Engineer: The target is a bacterial Rrf2 family transcriptional regulator: MLVPPKKGQYALRAVYELAKRSGQGPTKISAIATAQAIPHRFLEVILHQLKGSGLVQSKRGFYGGYVLAKSPQEITVGDVLRYVHKDPPLTECVACISQQSCPFAGNCAFSVMWQKVKTAAFDIYDSTTLQDLLDDHMSAGMLNPVPVA

The starting minibinder is: GESAIEIIVRFIREVFDEDDEEEYEEMLENDDFDALMDLLLRKFKEAQDSGETSEFWRNFGDELFEAFDELDKMSKEEQRRFLKELRDALEQ

Predicted starting complex, target first:
């Protein structure tokens, strides 16, 4: 999978915002939604799932909200994506035109190539921490990227 | 591929029970798109909490979330058309 489904993308935005605020106390769900342009009701579902993963914790009370359960240096993009897409796991042939009904039962001429593509993608995801995303964004912001209209 | 309406109908028929039917029928009668959207997402969250492991549900979850995102981007006119089509489809 070169680009994750939307649920995974929203989950990455959510944990990125929590990483950005790491050490600043809990973050309200509305603040996460506004900062990362995530529809509030989708974010409720996503944060609920992420809380079950142990990657995120909720804190109760007036000053409550969400925090990362681990340092941004300890959480990879791959950790997040595997959890939100755990059923089914991101396995071989997921991007195939046959989708879930492979006429070759996995014995097609392309399966090894597709597996290599998936492995290369997860090599990147598993070597990219939330802290790396923060550091990369700071570098990209200093280059003043041009908005696409 | 399956359209958003086809995916949502399939979700309702596979996941919602008779008690749920009373709930969404009221929302459809009142053209309450936001309430329906909240209900759909609540049922999705409940299915994930139960640890649903059927092959159907495992293959369906990402497609369903993509359909939710399409619904969330609809104009008010598109929302009304969707609710009418959904009501008609569920009455079969």

Analyst: Every structure and binding effect discussed here is computed, not measured.

Engineer: What does Leu41→Lys/Glu66→Lys do to the binder?

Analyst: It ranks worse, so the start remains our reference, the best design so far. Binder Leu41, in helix 3, rests against target Arg41, Phe42 and Val45, while Glu66, in helix 4, forms a salt bridge with target Lys6. The variant cannot be placed reliably, perhaps because both lysines face positive charges.

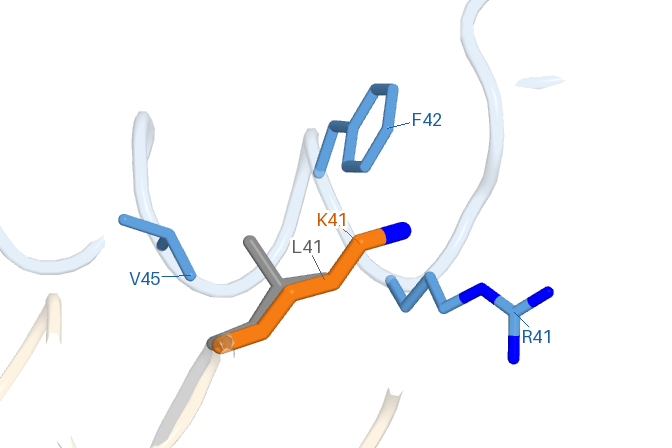
Leu41→Lys overlaid on the reference pose, with the old side chain gray, the new one orange, and target Arg41, Phe42 and Val45 blue. Here and below, any dashes link polar atoms that lie close in one sampled model; the discussion ignores those that don't recur across predictions.

Engineer: And Leu41→Pro/Glu52→Asp?

Analyst: Predicted affinity is lower, and the binding geometry is uncertain. The binder's loop residue Glu52 only grazes target Asp87, so the likelier cause is proline, which removes leucine's bulk and tends to disrupt helices.

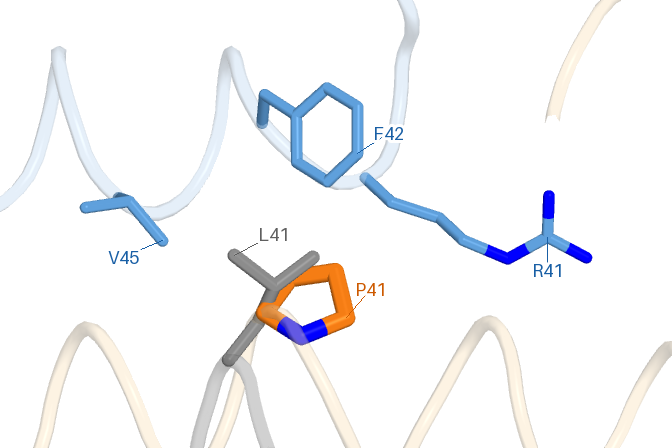
Leu41→Pro beside target Arg41, Phe42 and Val45.

Engineer: What about Val15→His/Asn59→Trp?

Analyst: The modelled interface improves, making this the reference. Binder position 15, in helix 1, has no stable target contact either way. In helix 4, Asn59 lies against target Gln100, whereas tryptophan just brushes Gln99 and Gln100. Binder Gln48 gains a hydrogen bond to target Lys7, but contacts at the changed positions don't explain the benefit.

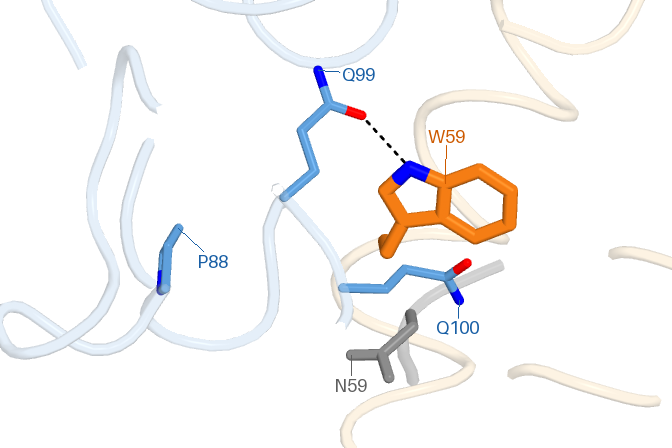
Asn59→Trp near target Pro88, Gln99 and Gln100.

Engineer: How does Leu41→Asp/Glu55→Leu fare?

Analyst: It ranks far worse, with no dependable placement. Binder Glu55 hardly reaches target Glu92, so suspicion falls on position 41. Even with target Arg41 nearby, aspartate is probably a poor cover for nonpolar Phe42 and Val45.

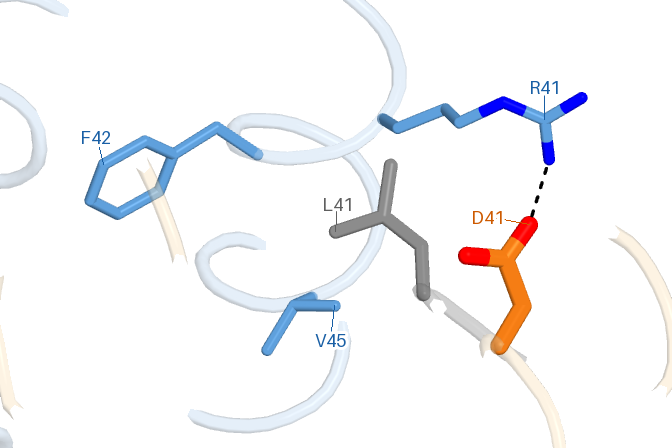
Leu41→Asp beside target Arg41, Phe42 and Val45.

Engineer: And a round with Arg58→Asn/Trp59→Asn?

Analyst: The pair is predicted to be harmful. Binder position 58 trades a salt bridge with target Glu92 for contact with Pro88, and Asn59 only skims target Glu92 and Gln100. Binder Trp57 now meets target Lys86, but Gln48 loses its hydrogen bond to target Lys7. The lost polar interactions may outweigh the new packing.

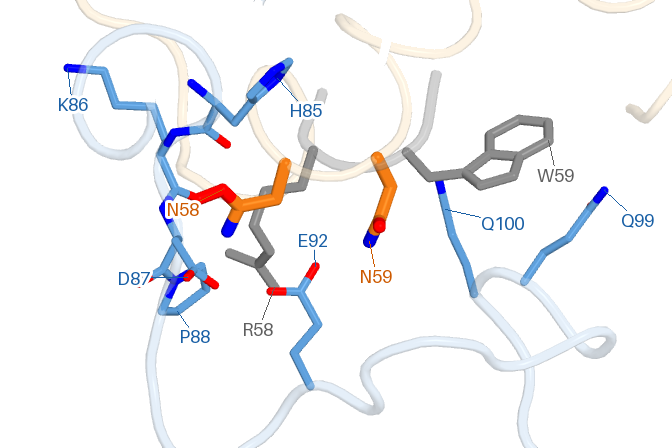
Arg58→Asn/Trp59→Asn near target Lys86, Pro88, Glu92 and Gln100.

Engineer: What happens with Arg58→Glu/Asp72→Ser?

Analyst: Predicted affinity is much lower, and no convincing complex emerges. In the reference, binder Arg58 pairs with target Glu92, while binder Asp72 pairs with target Arg41 and touches Pro39 and Phe42. Reversing one charge and removing the other plausibly costs both salt bridges.

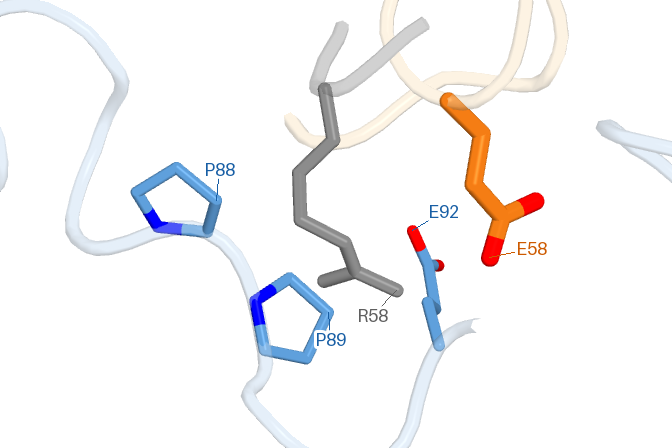
Arg58→Glu overlaid on the reference pose near target Pro88, Pro89 and Glu92.

Engineer: And Asp62→Thr/Asp72→Ser?

Analyst: The modelled interface deteriorates sharply, leaving the binder's position unclear. Its Asp62 sits against target Pro5 and hydrogen-bonds to His85. Removing two acids from helix 4 probably weakens its match to this basic surface, though their effects cannot be separated.

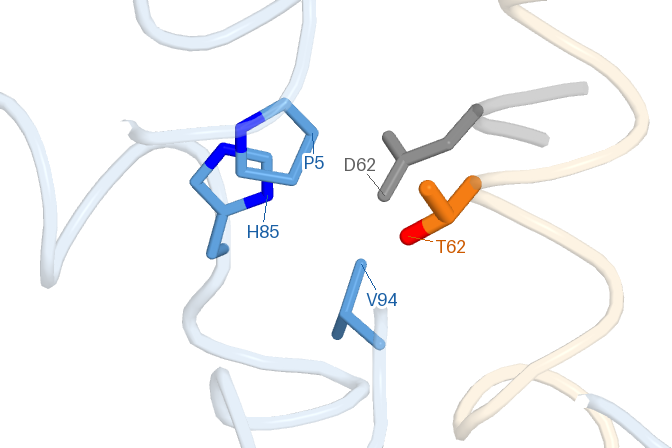
Asp62→Thr near target Pro5, His85 and Val94.

Engineer: What about Gln48→Leu/Asp62→Lys?

Analyst: That ranks far worse and yields no trustworthy arrangement. Leucine cannot reproduce binder Gln48's hydrogen bond to target Lys7. Lysine replaces the acidic partner of target His85 and would add positive charge to an already basic region.

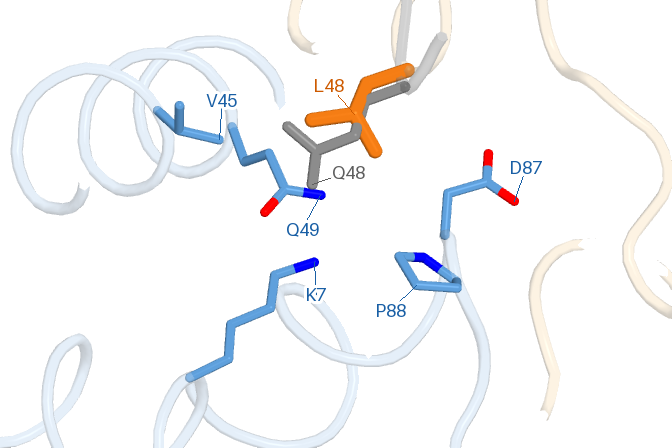
Gln48→Leu near target Lys7, Val45 and Gln49.

Engineer: How about Lys45→His/Arg58→Met?

Analyst: It is predicted to be very harmful. Binder Lys45 lies against target His48, and Arg58 pairs with target Glu92. Methionine cannot keep that salt bridge, but with the variant's placement uncertain, either change could be responsible.

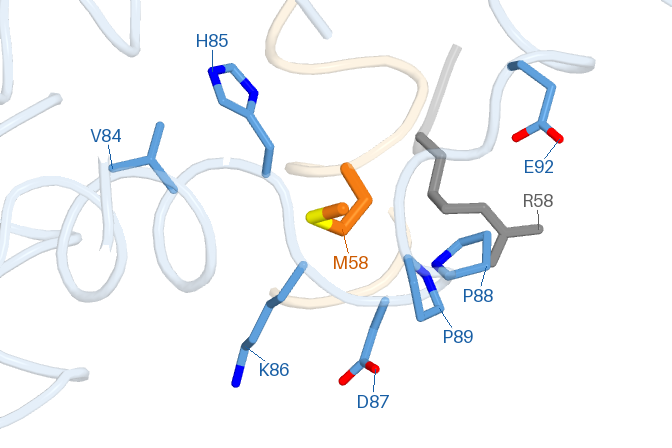
Arg58→Met near target Lys86, Pro88 and Glu92.

Engineer: And Leu41→His/Gln48→Asn?

Analyst: Predicted affinity is far lower, without a reliable bound structure. Histidine puts a polar ring where leucine covers target Phe42 and Val45, and asparagine may be too short to reach target Lys7.

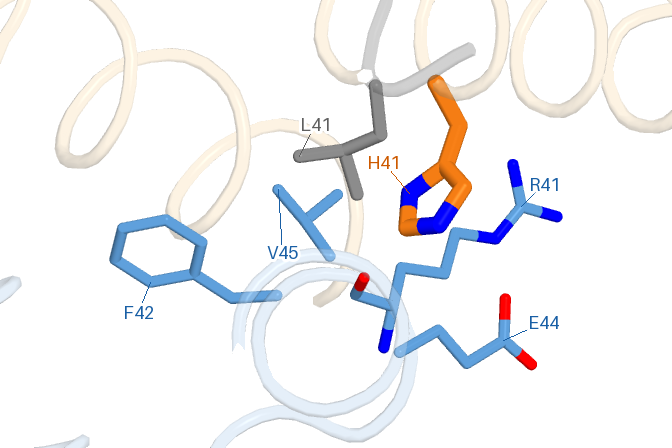
Leu41→His beside target Arg41, Phe42, Glu44 and Val45.

Engineer: What does Gln48→Glu/Asp69→Val do?

Analyst: It ranks better and becomes the reference. Binder Glu48 turns the hydrogen bond with target Lys7 into a salt bridge and also touches Lys86. Binder Val69 gives up a salt bridge to target Lys6 and a hydrogen bond to Tyr10, but still nestles against Lys6 and Phe42. Binder Lys73 also no longer sits close to the like-charged target Lys6. Better charge matching and nonpolar packing may both contribute.

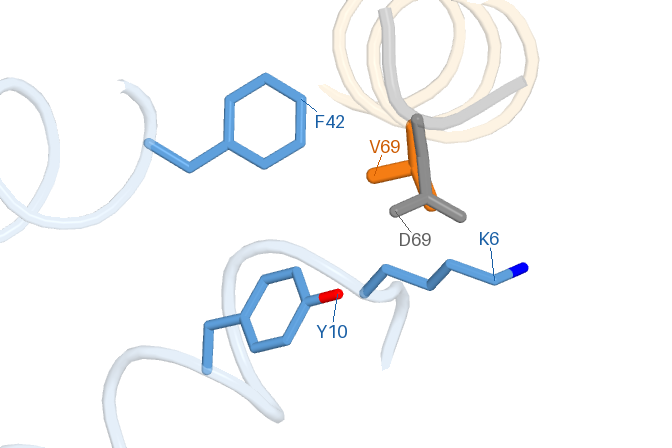
Asp69→Val beside target Lys6, Tyr10 and Phe42.

Engineer: And Glu52→Asp/Glu66→Ser?

Analyst: The pair is predicted to be harmless but no better, so the reference stands. Binder position 52 grazes target Lys86 either way. Ser66 loses glutamate's salt bridge to target Lys6 and its hydrogen bond to that residue's backbone. New salt bridges from binder Glu70 and Asp72, to target Lys6 and Arg41 respectively, may compensate.

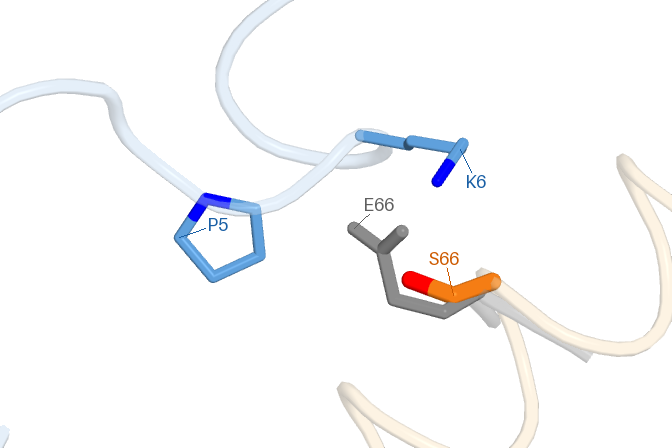
Glu66→Ser near target Pro5 and Lys6.

Engineer: What about Glu63→Arg/Glu66→Asp?

Analyst: Predicted affinity is higher, and both changes carry forward. Binder position 63 has no lasting target contact before or after. Asp66 keeps the hydrogen bond to target Lys6's backbone, while binder Glu70 takes over the salt bridge. Binder Val69 gains contact with target Tyr10, although Met37, Phe44 and Arg58 lose theirs with target Phe42, Lys7 and Pro89, respectively. The fit around Lys6 may be better, but neither change can be credited alone.

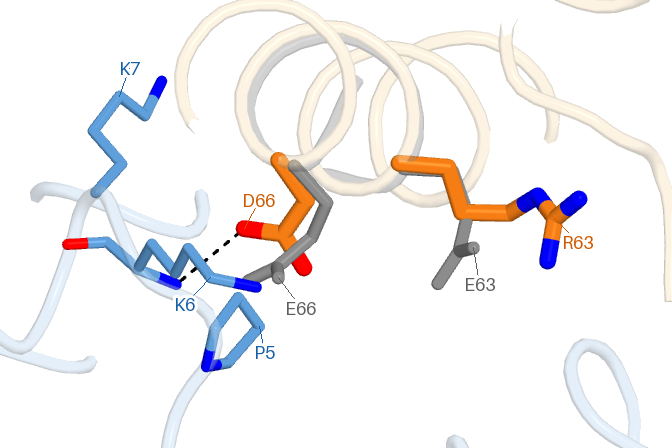
Glu63→Arg/Glu66→Asp with target Pro5, Lys6 and Lys7.

Engineer: How does Ile7→Lys/Arg58→Ile fare?

Analyst: It ranks about the same and is not kept. Binder position 7 makes no consistent target contact. Ile58 leans on target Lys86, as arginine does, and adds Pro88, while binder Asp62 gains a salt bridge to target Lys7. These additions bring no clear benefit.

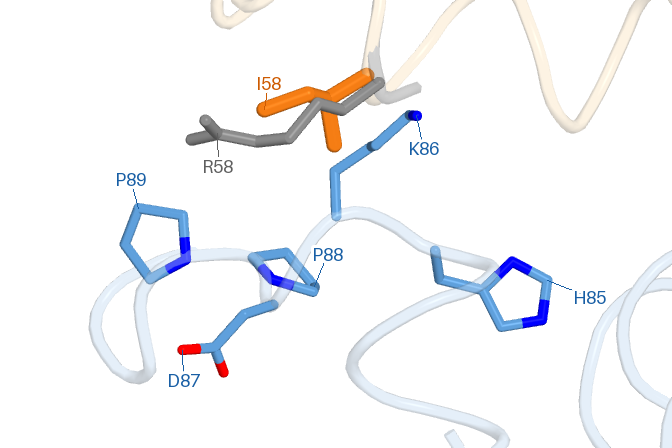
Arg58→Ile along target His85 through Pro89.

Engineer: And Leu41→Lys/Phe44→Leu?

Analyst: The modelled interface deteriorates severely, with no credible binding mode. Both original binder residues cover target Val45. Shrinking one and making the other positive, next to target Arg41, probably spoils this hydrophobic patch.

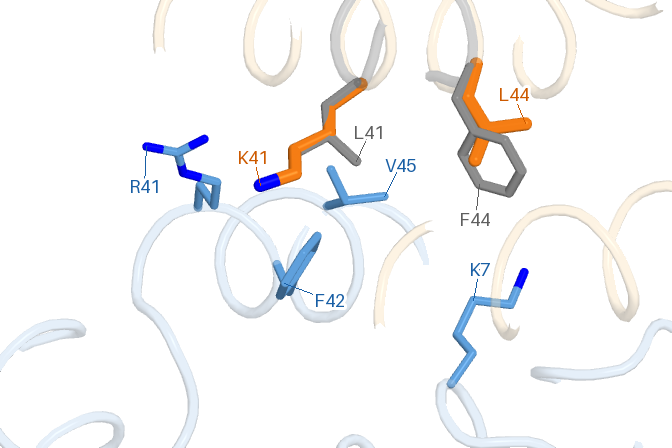
Leu41→Lys/Phe44→Leu overlaid on the reference pose near target Lys7, Arg41, Phe42 and Val45.

Engineer: What happens with Phe65→Tyr/Asp66→Gln?

Analyst: This round ranks worse. Binder Phe65 sits among target Lys7, Phe42 and Ile46. Tyrosine adds contact with target Tyr10 and Val45 and a hydrogen bond to Phe42's backbone, and binder Asp34 gains a backbone hydrogen bond with target Arg41. Gln66 retains the bond to target Lys6's backbone, but binder Glu70 loses its salt bridge. Burying a hydroxyl or weakening the attraction to Lys6 may cost more than the new contacts return.

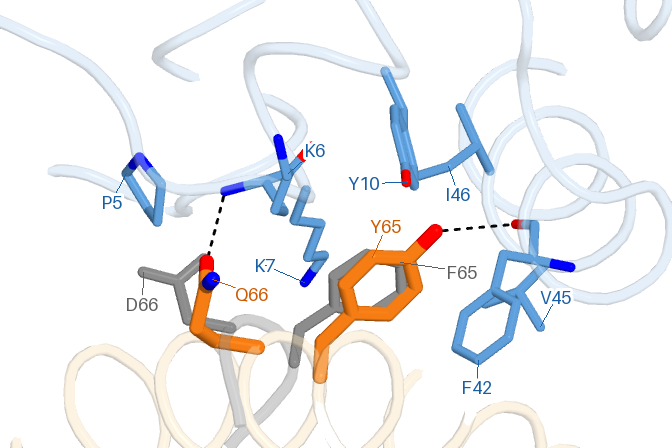
Phe65→Tyr/Asp66→Gln among target Lys6, Lys7, Tyr10, Phe42, Val45 and Ile46.

Engineer: And Arg58→Ile/Asp88→Glu?

Analyst: Predicted affinity is essentially unchanged, so the reference stays. Binder Ile58 again keeps contact with target Lys86 and adds Pro88, while binder position 88, in helix 5, has no persistent partner. Arg58 lacks its earlier salt bridge in this reference, which may explain why isoleucine is tolerated.

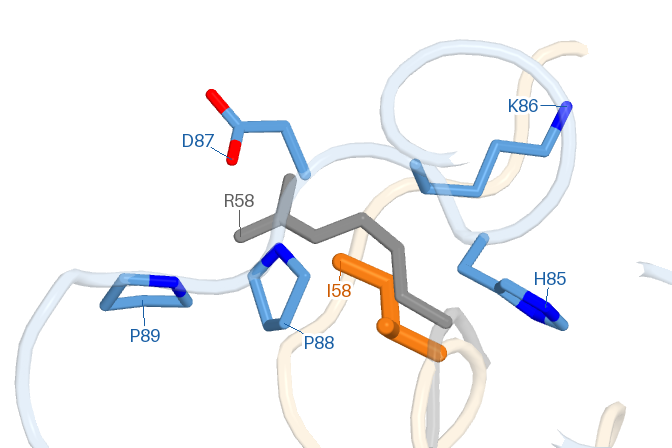
Arg58→Ile near target Lys86, Asp87 and Pro88.

Engineer: Which design is best overall?

Analyst: The one carrying Val15→His/Gln48→Glu/Asn59→Trp/Glu63→Arg/Glu66→Asp/Asp69→Val. It ranks far better than the start, and its interface is confidently predicted. Its sequence is: GESAIEIIVRFIREHFDEDDEEEYEEMLENDDFDALMDLLLRKFKEAEDSGETSEFWRWFGDRLFDAFVELDKMSKEEQRRFLKELRDALEQ

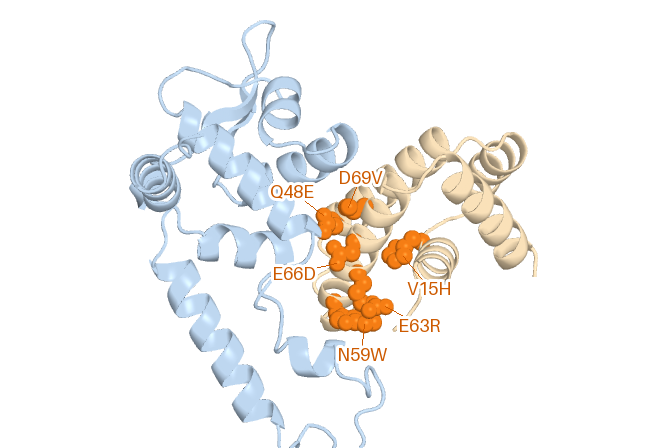
The final complex, with the target pale blue, the binder pale orange and side chains that differ from the start as orange spheres.

Engineer: What does this target want from a binder?

Analyst: The predictions favor a nonpolar center edged with acids, presented by helices 3 and 4. Binder Leu41, Phe44, Phe65, Phe68 and Val69 together cover target Tyr10, Phe42, Val45 and Ile46. Around them, binder Asp34, Asp38 and Asp72 pair with target Arg41, Glu48 with target Lys7, and Glu70 with target Lys6. Binder Asp49, Asp62 and Asp66 hydrogen-bond to target His48, His85 and the Lys6 backbone, respectively. Binder Trp59 rests on target Val94, and position 58 accepts arginine or isoleucine in this design.

The predictions argue against polar residues or proline at binder position 41, and against removing the acids at 62 and 72. Extra contacts alone do not assure a better design. Because every round pairs two changes, each preference is an inference, with the case for keeping Leu41 the most often repeated.